Engineer: The target is an RNA polymerase sigma-70 region 4 domain-containing protein from Solibaculum mannosilyticum: MTAKEYLSRYLVAKREIDILLDQRQQLWEMMTKVTPTLQADRVQGGKPGKTEEIRAMYSDLENEIFERYKKMADLMLEVKHAIYGVQNDAQRRVLEYRYINGMTFEKIAVKTDYSWRQVCRIHGKALQKIKMS

The starting binder is a nanobody: QVQLVETGGGLVQAGGSLRLSCAASGNIFIKYTMGWFRQAPGKQRELVAAIMMMDPPQYADSVKGRFTISRDNTKGSVYLQMNSLKPEDTAVYYCAARPIGSPFGDYDYWGRGTQVTVSS

Predicted structure:
């Protein structure tokens, strides 16, 4: 695993949760809006109807999101710990903006008043200082 | 044993605002989805808003854009900010809690409710 891949784990996890939140919203809308099909599908002999399947999907997704939030919180702490091990202030700040705040290099350049090329150079040197455990 | 206590209800003119508060006892708050329900006379109780964690809340279509649910896990409190109130928002409002991952709609704990009345 590269240092870049190691540091990216927090924001990747956050992005994956966003996808699941969109799916949860879609299921919410299906369950809370009255439609004849969903209501008519409530009782089927011996197996759940479509309404009960959607409700089960929602509950399962709720559990998955909760577990992923816990994992994301652990990843944030691991990534911040690795970044805070970098001694150079400029290097550490660029890594925080990139891998915690999710900024593009262009936005980091504006934020730090560095050129884009300086940000890329600082970033490359910063990655060499990362200790992965 | 979870206890939920609502406050902040009252009489308000159409177009006005109210903020409901729900104090939850105990340390169960993190593992529960919190919701606000309302029940107008002669109508079924309806889910108005729900919030699982600090993630985006979910709303009934009738209140979307006007109501905002939020939670403060350190205080154990849930809030419902109600703006642009209409006479049809008149109801008893209930705070409720269900375990994350429990069957949708099956809320285990309920407050006693707080009356909201919106005059025309």
């Amino acid at each position: 695993m590269t240092a870049k891949e190691y540091l990216s784990r927090y924001l990747v996890a956050k992005r994956e949760i966003d996808i699941l939140l969109d799916q949860r919203q879609q299921l919410w809308e299906m369950m809370t809006k009255v439609t004849p099909t969903l209501q008519a599908d409530r009782v089927q002999g011996g197996k759940p109807g479509k309404t009960e399947e959607i409700r089960a999907m929602y509950s399962d997704l709720e559990n998955e999101i909760f577990e992923r939030y816990k994992k994301m919180a652990d990843l944030m702490l691991e990534v911040k710990h690795a970044i805070y091990g970098v001694q150079n202030d400029a290097q550490r700040r660029v890594l925080e903006y990139r891998y915690i705040n999710g900024m593009t290099f262009e936005k980091i350049a504006v934020k730090t008043d560095y050129s884009w090329r300086q940000v890329c150079r600082i970033h490359g040197k910063a990655l060499q200082k990362i200790k992965m455990s | 044993q979870v206890q939920l206590v609502e406050t902040g209800g009252g009489l308000v003119q159409a177009g006005g605002s109210l903020r409901l508060s729900c104090a939850a006892s105990g340390n169960i708050f993190i593992k529960y989805t919190m919701g606000w329900f309302r029940q107008a006379p002669g109508k079924q109780r309806e889910l108005v808003a729900a919030i699982m964690m600090m993630d985006p809340p979910q709303y009934a279509d009738s209140v979307k854009g006007r109501f905002t649910i939020s939670r403060d896990n350190t205080k154990g409190s849930v809030y419902l900010q109600m703006n642009s109130l209409k006479p049809e928002d008149t109801a008893v409002y209930y705070c409720a809690a269900r375990p994350i991952g429990s069957p949708f709609g099956d809320y285990d704990y309920w407050g006693r409710g707080t009356q909201v009345t919106v005059s025309s």

Where do they meet?

Analyst: On a mostly helical surface. With both chains numbered sequentially, without an antibody scheme, the binder's CDR2 lies against target Leu21, Arg24, Trp28, Phe66 and Tyr69. CDR3 reaches target Trp28, Tyr58, Ser59, Glu62 and Phe66. All structures and binding outcomes here are computed predictions, not measurements.

Engineer: The starting design is our first reference. Does p.Phe104Gly make it bind better?

Analyst: No, predicted binding is far worse. Phe104 in CDR3 rests against target Trp28, Met31, Arg55 and Tyr58. The mutant has no reliable pose, but removing the ring probably empties a largely hydrophobic patch and loosens the loop.

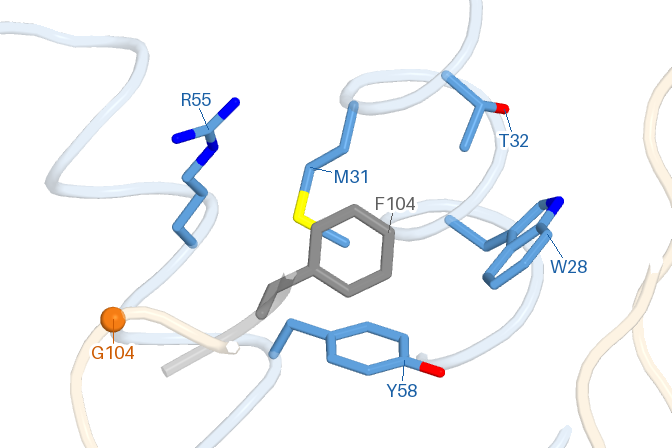
The p.Phe104Gly edit, overlaid on the reference pose, with the old residue gray, the new orange, and target Trp28, Met31, Arg55 and Tyr58 blue. Only one of the repeated predictions is pictured each time, with dashes for its possible hydrogen bonds; the text goes by what most predictions agree on, which may be fewer bonds.

Engineer: What does p.Ser102His do to binding?

Analyst: It greatly weakens predicted binding. Ser102 in CDR3 makes a backbone hydrogen bond to target Ser59, and the mutant cannot be placed with confidence. Histidine could in principle keep that bond, so its bulk may be the problem.

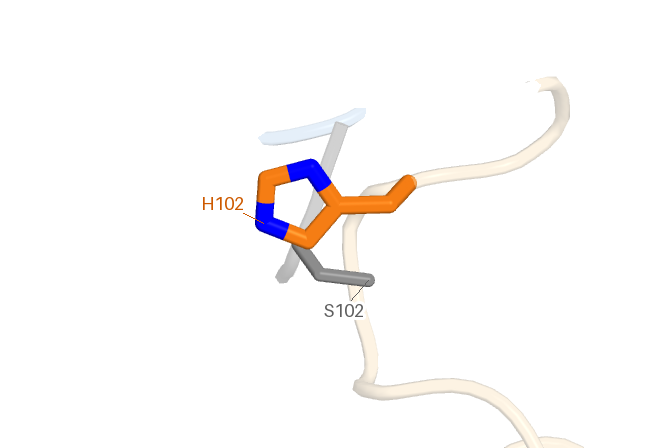
The p.Ser102His edit, with no target residue near enough to draw.

Engineer: Pick the word for p.Ile100Gln with p.Phe104Ser: stronger or weaker?

Analyst: Much weaker, as modelled, with no dependable pose. Binder Ile100 sits against target Glu62 and Phe66, so two hydrophobic CDR3 contacts turn polar together. Losing the ring again may be enough to explain it.

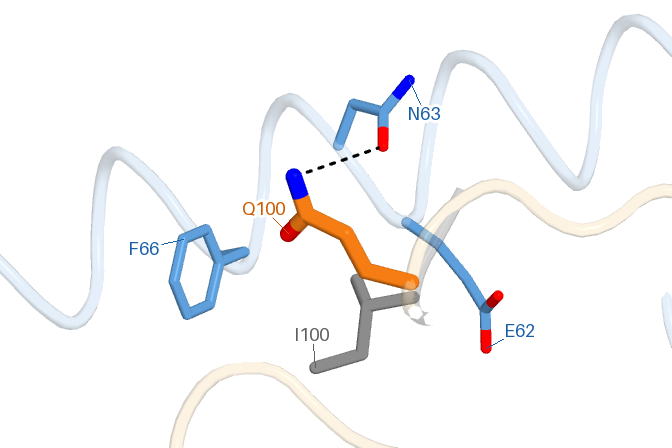
The p.Ile100Gln edit beside target Glu62, Asn63 and Phe66.

Engineer: Does the mutant with p.Met53Val and p.Ser102Gln bind less or more avidly than the reference?

Analyst: Far less avidly, by prediction, and its placement is uncertain. Met53 in CDR2 touches target Phe66 and Tyr69, which shorter valine may not reach. Glutamine also enlarges binder position 102, as histidine does. Either could be responsible.

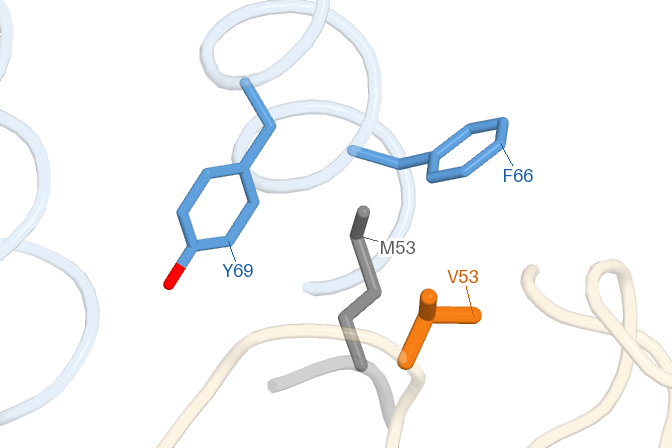
The p.Met53Val edit beside target Phe66 and Tyr69.

Engineer: Would p.Thr33Ser with p.Gly101Asn disrupt binding?

Analyst: Yes, predicted binding is severely disrupted. Thr33 in CDR1 hydrogen-bonds to target Glu62, as does the backbone of Gly101 in CDR3. No trustworthy pose emerges. Serine keeps a hydroxyl, so I suspect the loss of glycine's compactness, though the pair cannot settle that.

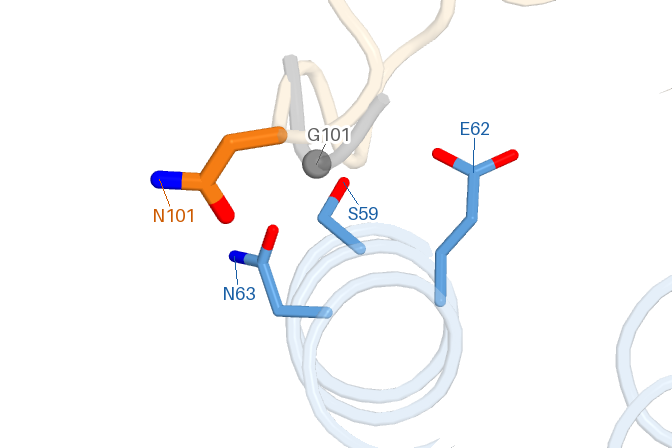
The p.Gly101Asn edit, overlaid on the reference pose, near target Ser59, Glu62 and Asn63.

Engineer: Do p.Thr33Asn and p.Pro103Thr improve binding?

Analyst: No, the mutant is expected to bind far worse, and its contacts are unresolved. Asparagine may misalign the hydrogen bond to target Glu62. Binder Pro103 only grazes target Ser59, but its rigid ring may hold CDR3 in shape.

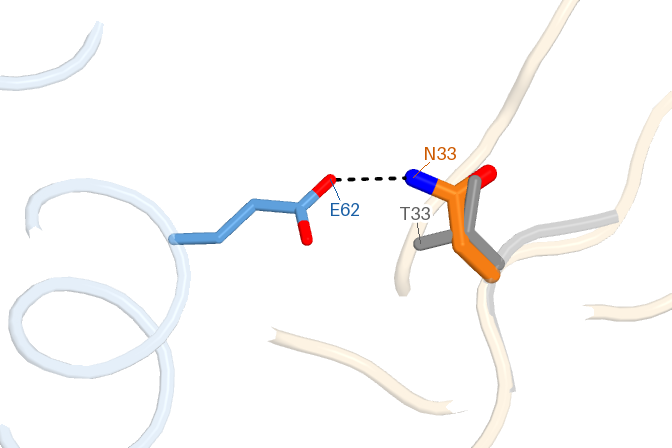
The p.Thr33Asn edit beside target Glu62.

Engineer: What does p.Ala50Val do?

Analyst: It strengthens predicted binding, and this mutant becomes the reference. Both side chains meet target Trp28 from CDR2, and valine's extra methyl groups plausibly fit the indole more snugly. Binder Gln58 gains a hydrogen bond to target Gln25, and binder Phe104 a backbone one to target Ser59, while binder Pro56 loses contact with target Leu21.

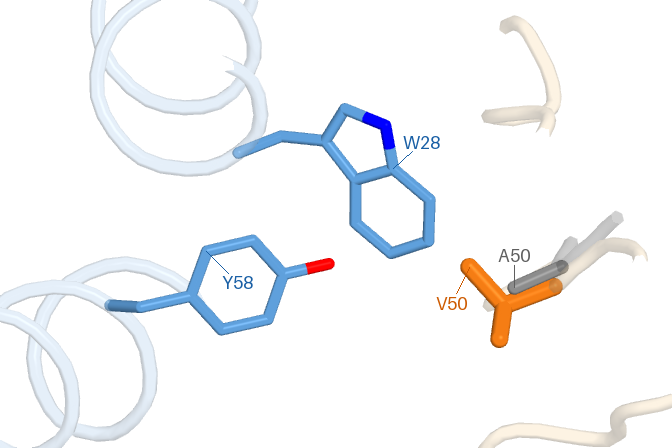
The p.Ala50Val edit beside target Trp28 and Tyr58.

Engineer: Stronger or weaker with p.Asp55Glu and p.Ile100Asn?

Analyst: Much weaker in the prediction, with no settled pose. Asp55 in CDR2 forms a salt bridge with target Arg24 and touches target Leu21 and Tyr69. Glutamate keeps the charge but may be too long, while polar asparagine probably suits target Phe66 less than isoleucine does.

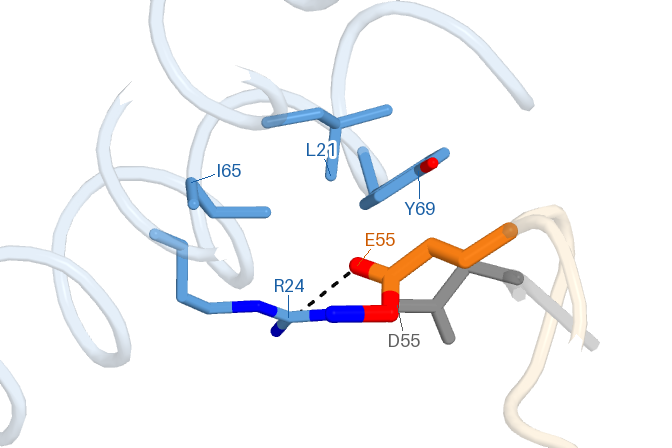
The p.Asp55Glu edit among target Leu21, Arg24, Ile65 and Tyr69.

Engineer: With p.Met53Trp and p.Asp55Ser, does the nanobody bind less or more avidly?

Analyst: More avidly, as computed, so both edits enter the reference. Tryptophan keeps methionine's contact with target Phe66 and here trades target Tyr69 for Lys70. Serine stays against target Tyr69 and replaces the salt bridge to target Arg24 with a hydrogen bond. Binder Ile30 and Met52 also gain contact with target Phe66, and binder Met54 with target Tyr69. Better coverage of those aromatic rings may explain the gain, but neither edit can be credited alone.

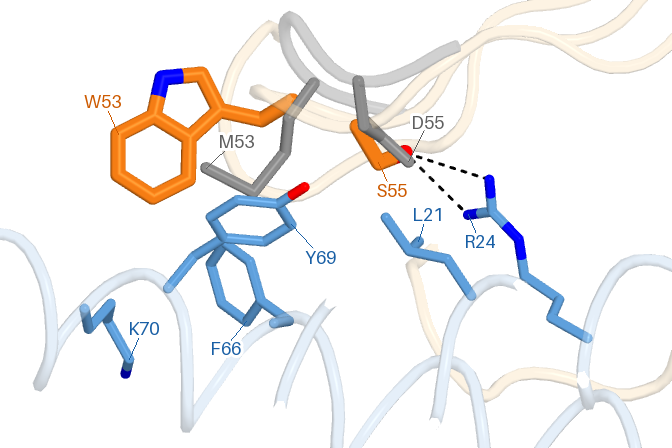
The p.Asp55Ser and p.Met53Trp edits with target Leu21, Arg24, Phe66, Tyr69 and Lys70.

Engineer: Would p.Ile100Lys with p.Gly105Ile disrupt binding?

Analyst: Yes, modelled binding falls sharply, leaving no credible pose. Lysine might seem a partner for target Glu62, but it also brings charge to the hydrophobic contact with target Phe66. Gly105 in CDR3 only brushes target Leu38, and isoleucine's effect there is unclear.

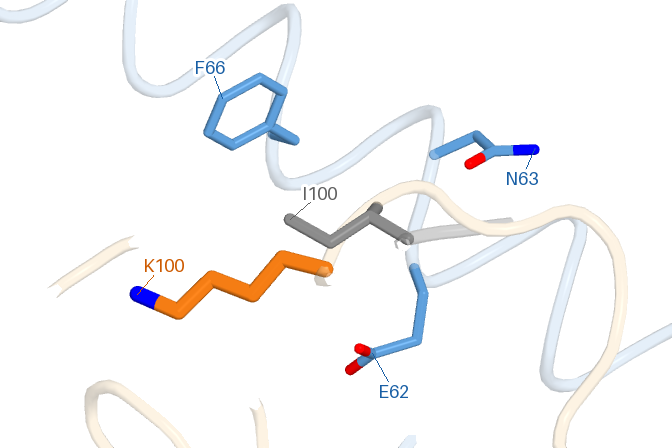
The p.Ile100Lys edit beside target Glu62, Asn63 and Phe66.

Engineer: Do p.Val50Tyr and p.Gly101Ala make it bind better?

Analyst: No, predicted binding is far worse, and the arrangement is uncertain. Tyrosine is probably too large for valine's space against target Trp28. Alanine may also disturb the backbone that bonds to target Glu62.

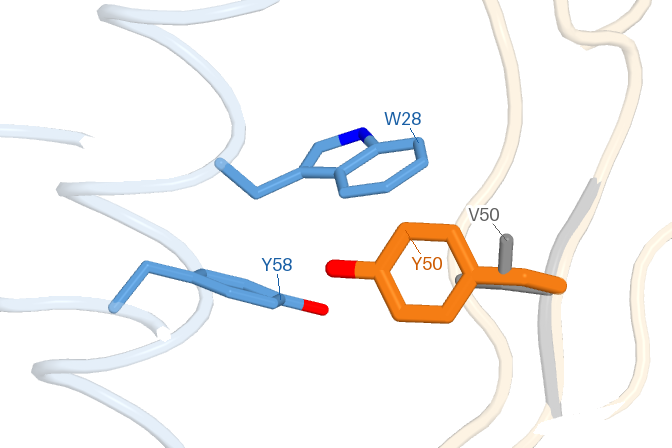
The p.Val50Tyr edit, overlaid on the reference pose, beside target Trp28 and Tyr58.

Engineer: What do p.Ile100Val and p.Gly105Leu do to binding?

Analyst: They strengthen it in the prediction, and both join the reference. Valine keeps the contacts with target Glu62 and Phe66 and, unlike glutamine, asparagine or lysine, is hydrophobic. Leucine merely skims target Arg55, where glycine skims Leu38, and binder Met52 gains contact with target Tyr69. These small shifts do not clearly explain the improvement.

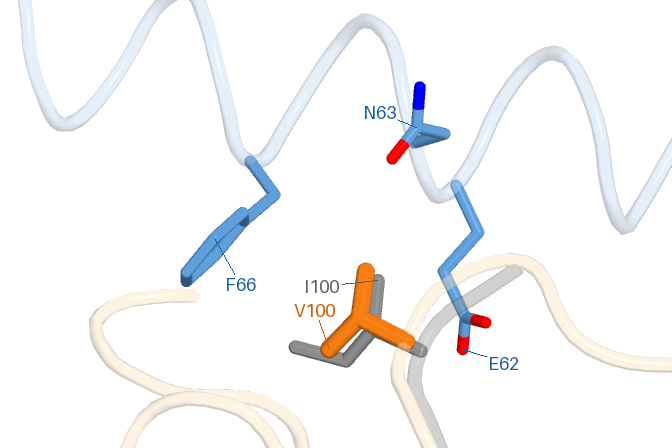
The p.Ile100Val edit beside target Glu62, Asn63 and Phe66.

Engineer: Stronger or weaker for p.Lys31Glu with p.Arg98Lys?

Analyst: Neither; predicted binding is about equal, so the reference stays. Lysine preserves arginine's salt bridge from CDR3 to target Glu62, suggesting that either positive side chain serves. In CDR1, glutamate rests on target Phe66, which the original lysine hardly reaches, without evident benefit.

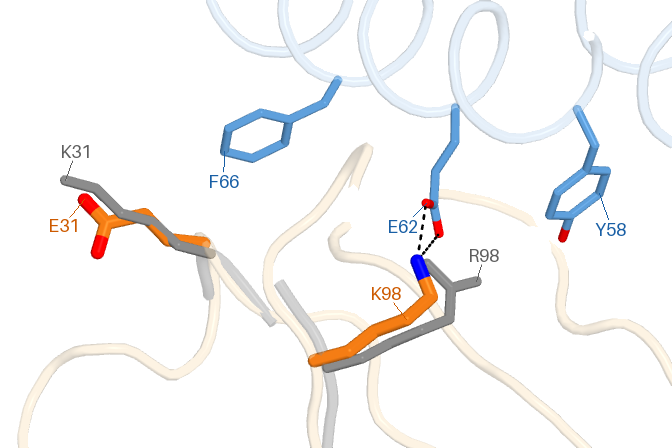
The p.Arg98Lys and p.Lys31Glu edits with target Tyr58, Glu62 and Phe66.

Engineer: Does the mutant with p.Tyr59Phe and p.Leu105Ala bind less or more avidly?

Analyst: About equally, as modelled, and neither edit is kept. Binder position 59 bonds to target Trp28 through its backbone, which phenylalanine preserves. Alanine trades a glancing contact with target Arg55 for packing against target Leu38, and binder Lys64 gains a salt bridge to target Glu29. Added contacts need not mean a better design.

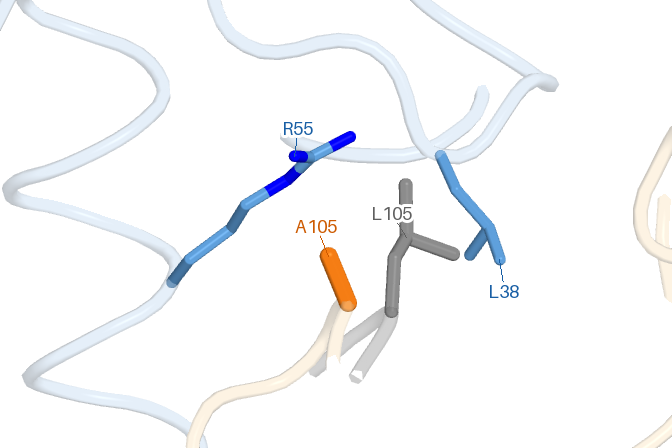
The p.Leu105Ala edit near target Leu38 and Arg55.

Engineer: Would p.Pro56Leu with p.Leu105Gln disrupt binding?

Analyst: Yes, a large loss is predicted. Leucine keeps proline's contact with target Leu21 and backbone bond to target Arg24, and adds target Tyr69. Glutamine settles against target Arg55, and binder Gln58 gains a bond to the backbone of target Arg24. However, binder Met52 and Met54 lose their hold on target Tyr69, including a backbone hydrogen bond. Leucine may displace them, or CDR2 may need proline's rigidity, though glutamine could contribute.

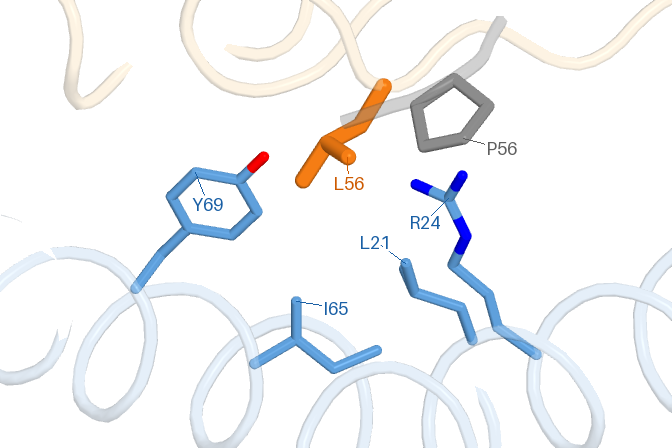
The p.Pro56Leu edit among target Leu21, Arg24, Ile65 and Tyr69.

Engineer: Does p.Gly101Glu improve binding?

Analyst: No, computed binding is far worse. The backbone bond to target Glu62 disappears, and the new glutamate scarcely meets target Asn63. Binder Thr33 and Met52 also lose target Glu62, and binder Met54 its backbone bond to target Tyr69. Charge repulsion may contribute, but the asparagine and alanine mutants also fare badly, albeit with second edits, so any side chain here may be unwelcome.

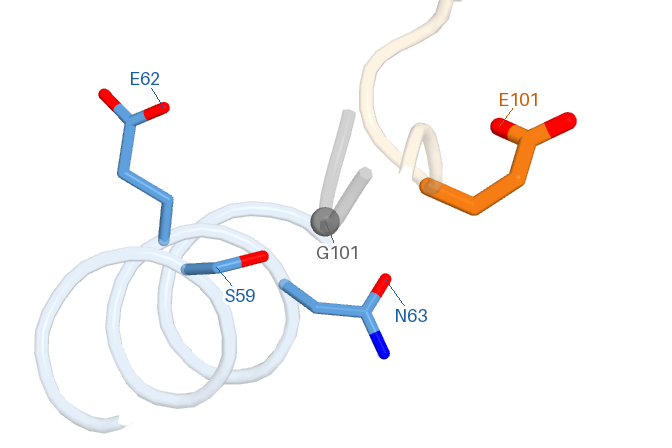
The p.Gly101Glu edit near target Ser59, Glu62 and Asn63.

Engineer: Which design is best overall?

Analyst: The one carrying p.Ala50Val, p.Met53Trp, p.Asp55Ser, p.Ile100Val and p.Gly105Leu. It is predicted to bind far better than the start, with a confidently modelled interface: QVQLVETGGGLVQAGGSLRLSCAASGNIFIKYTMGWFRQAPGKQRELVAVIMWMSPPQYADSVKGRFTISRDNTKGSVYLQMNSLKPEDTAVYYCAARPVGSPFLDYDYWGRGTQVTVSS

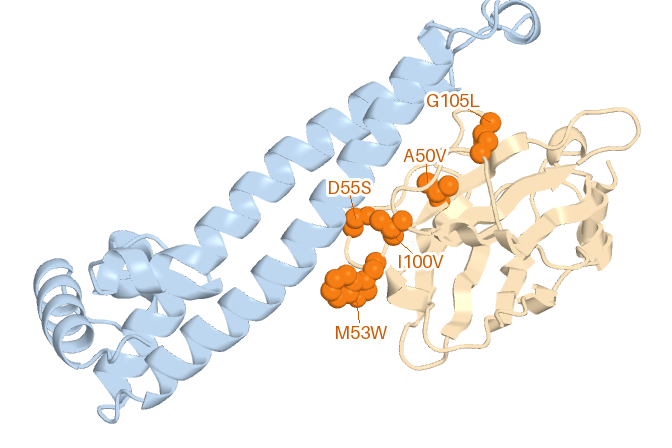
The whole final complex, with the target pale blue, the binder pale orange and side chains that differ from the start as orange spheres.

Engineer: What does this target want from a binder?

Analyst: Around target Trp28, the predictions favor fitted hydrophobic packing from the binder's aromatic Phe104, modest-sized Val50 and framework Leu47, with binder Gln58 hydrogen-bonding nearby. At target Glu62, they favor the binder's Thr33 hydroxyl, a positive charge at 98 and the backbone of Gly101. Over target Phe66 and Tyr69, they favor hydrophobic cover from binder Met52, Trp53, Met54 and Val100, with Ser55 and Pro56 bonding to target Arg24.

On the binder, they argue against removing the ring at 104, replacing Gly101 or enlarging Ser102. Less certainly, because the edits come paired, they disfavor polar or charged residues at 100, a bulky ring at 50 and replacing Pro56.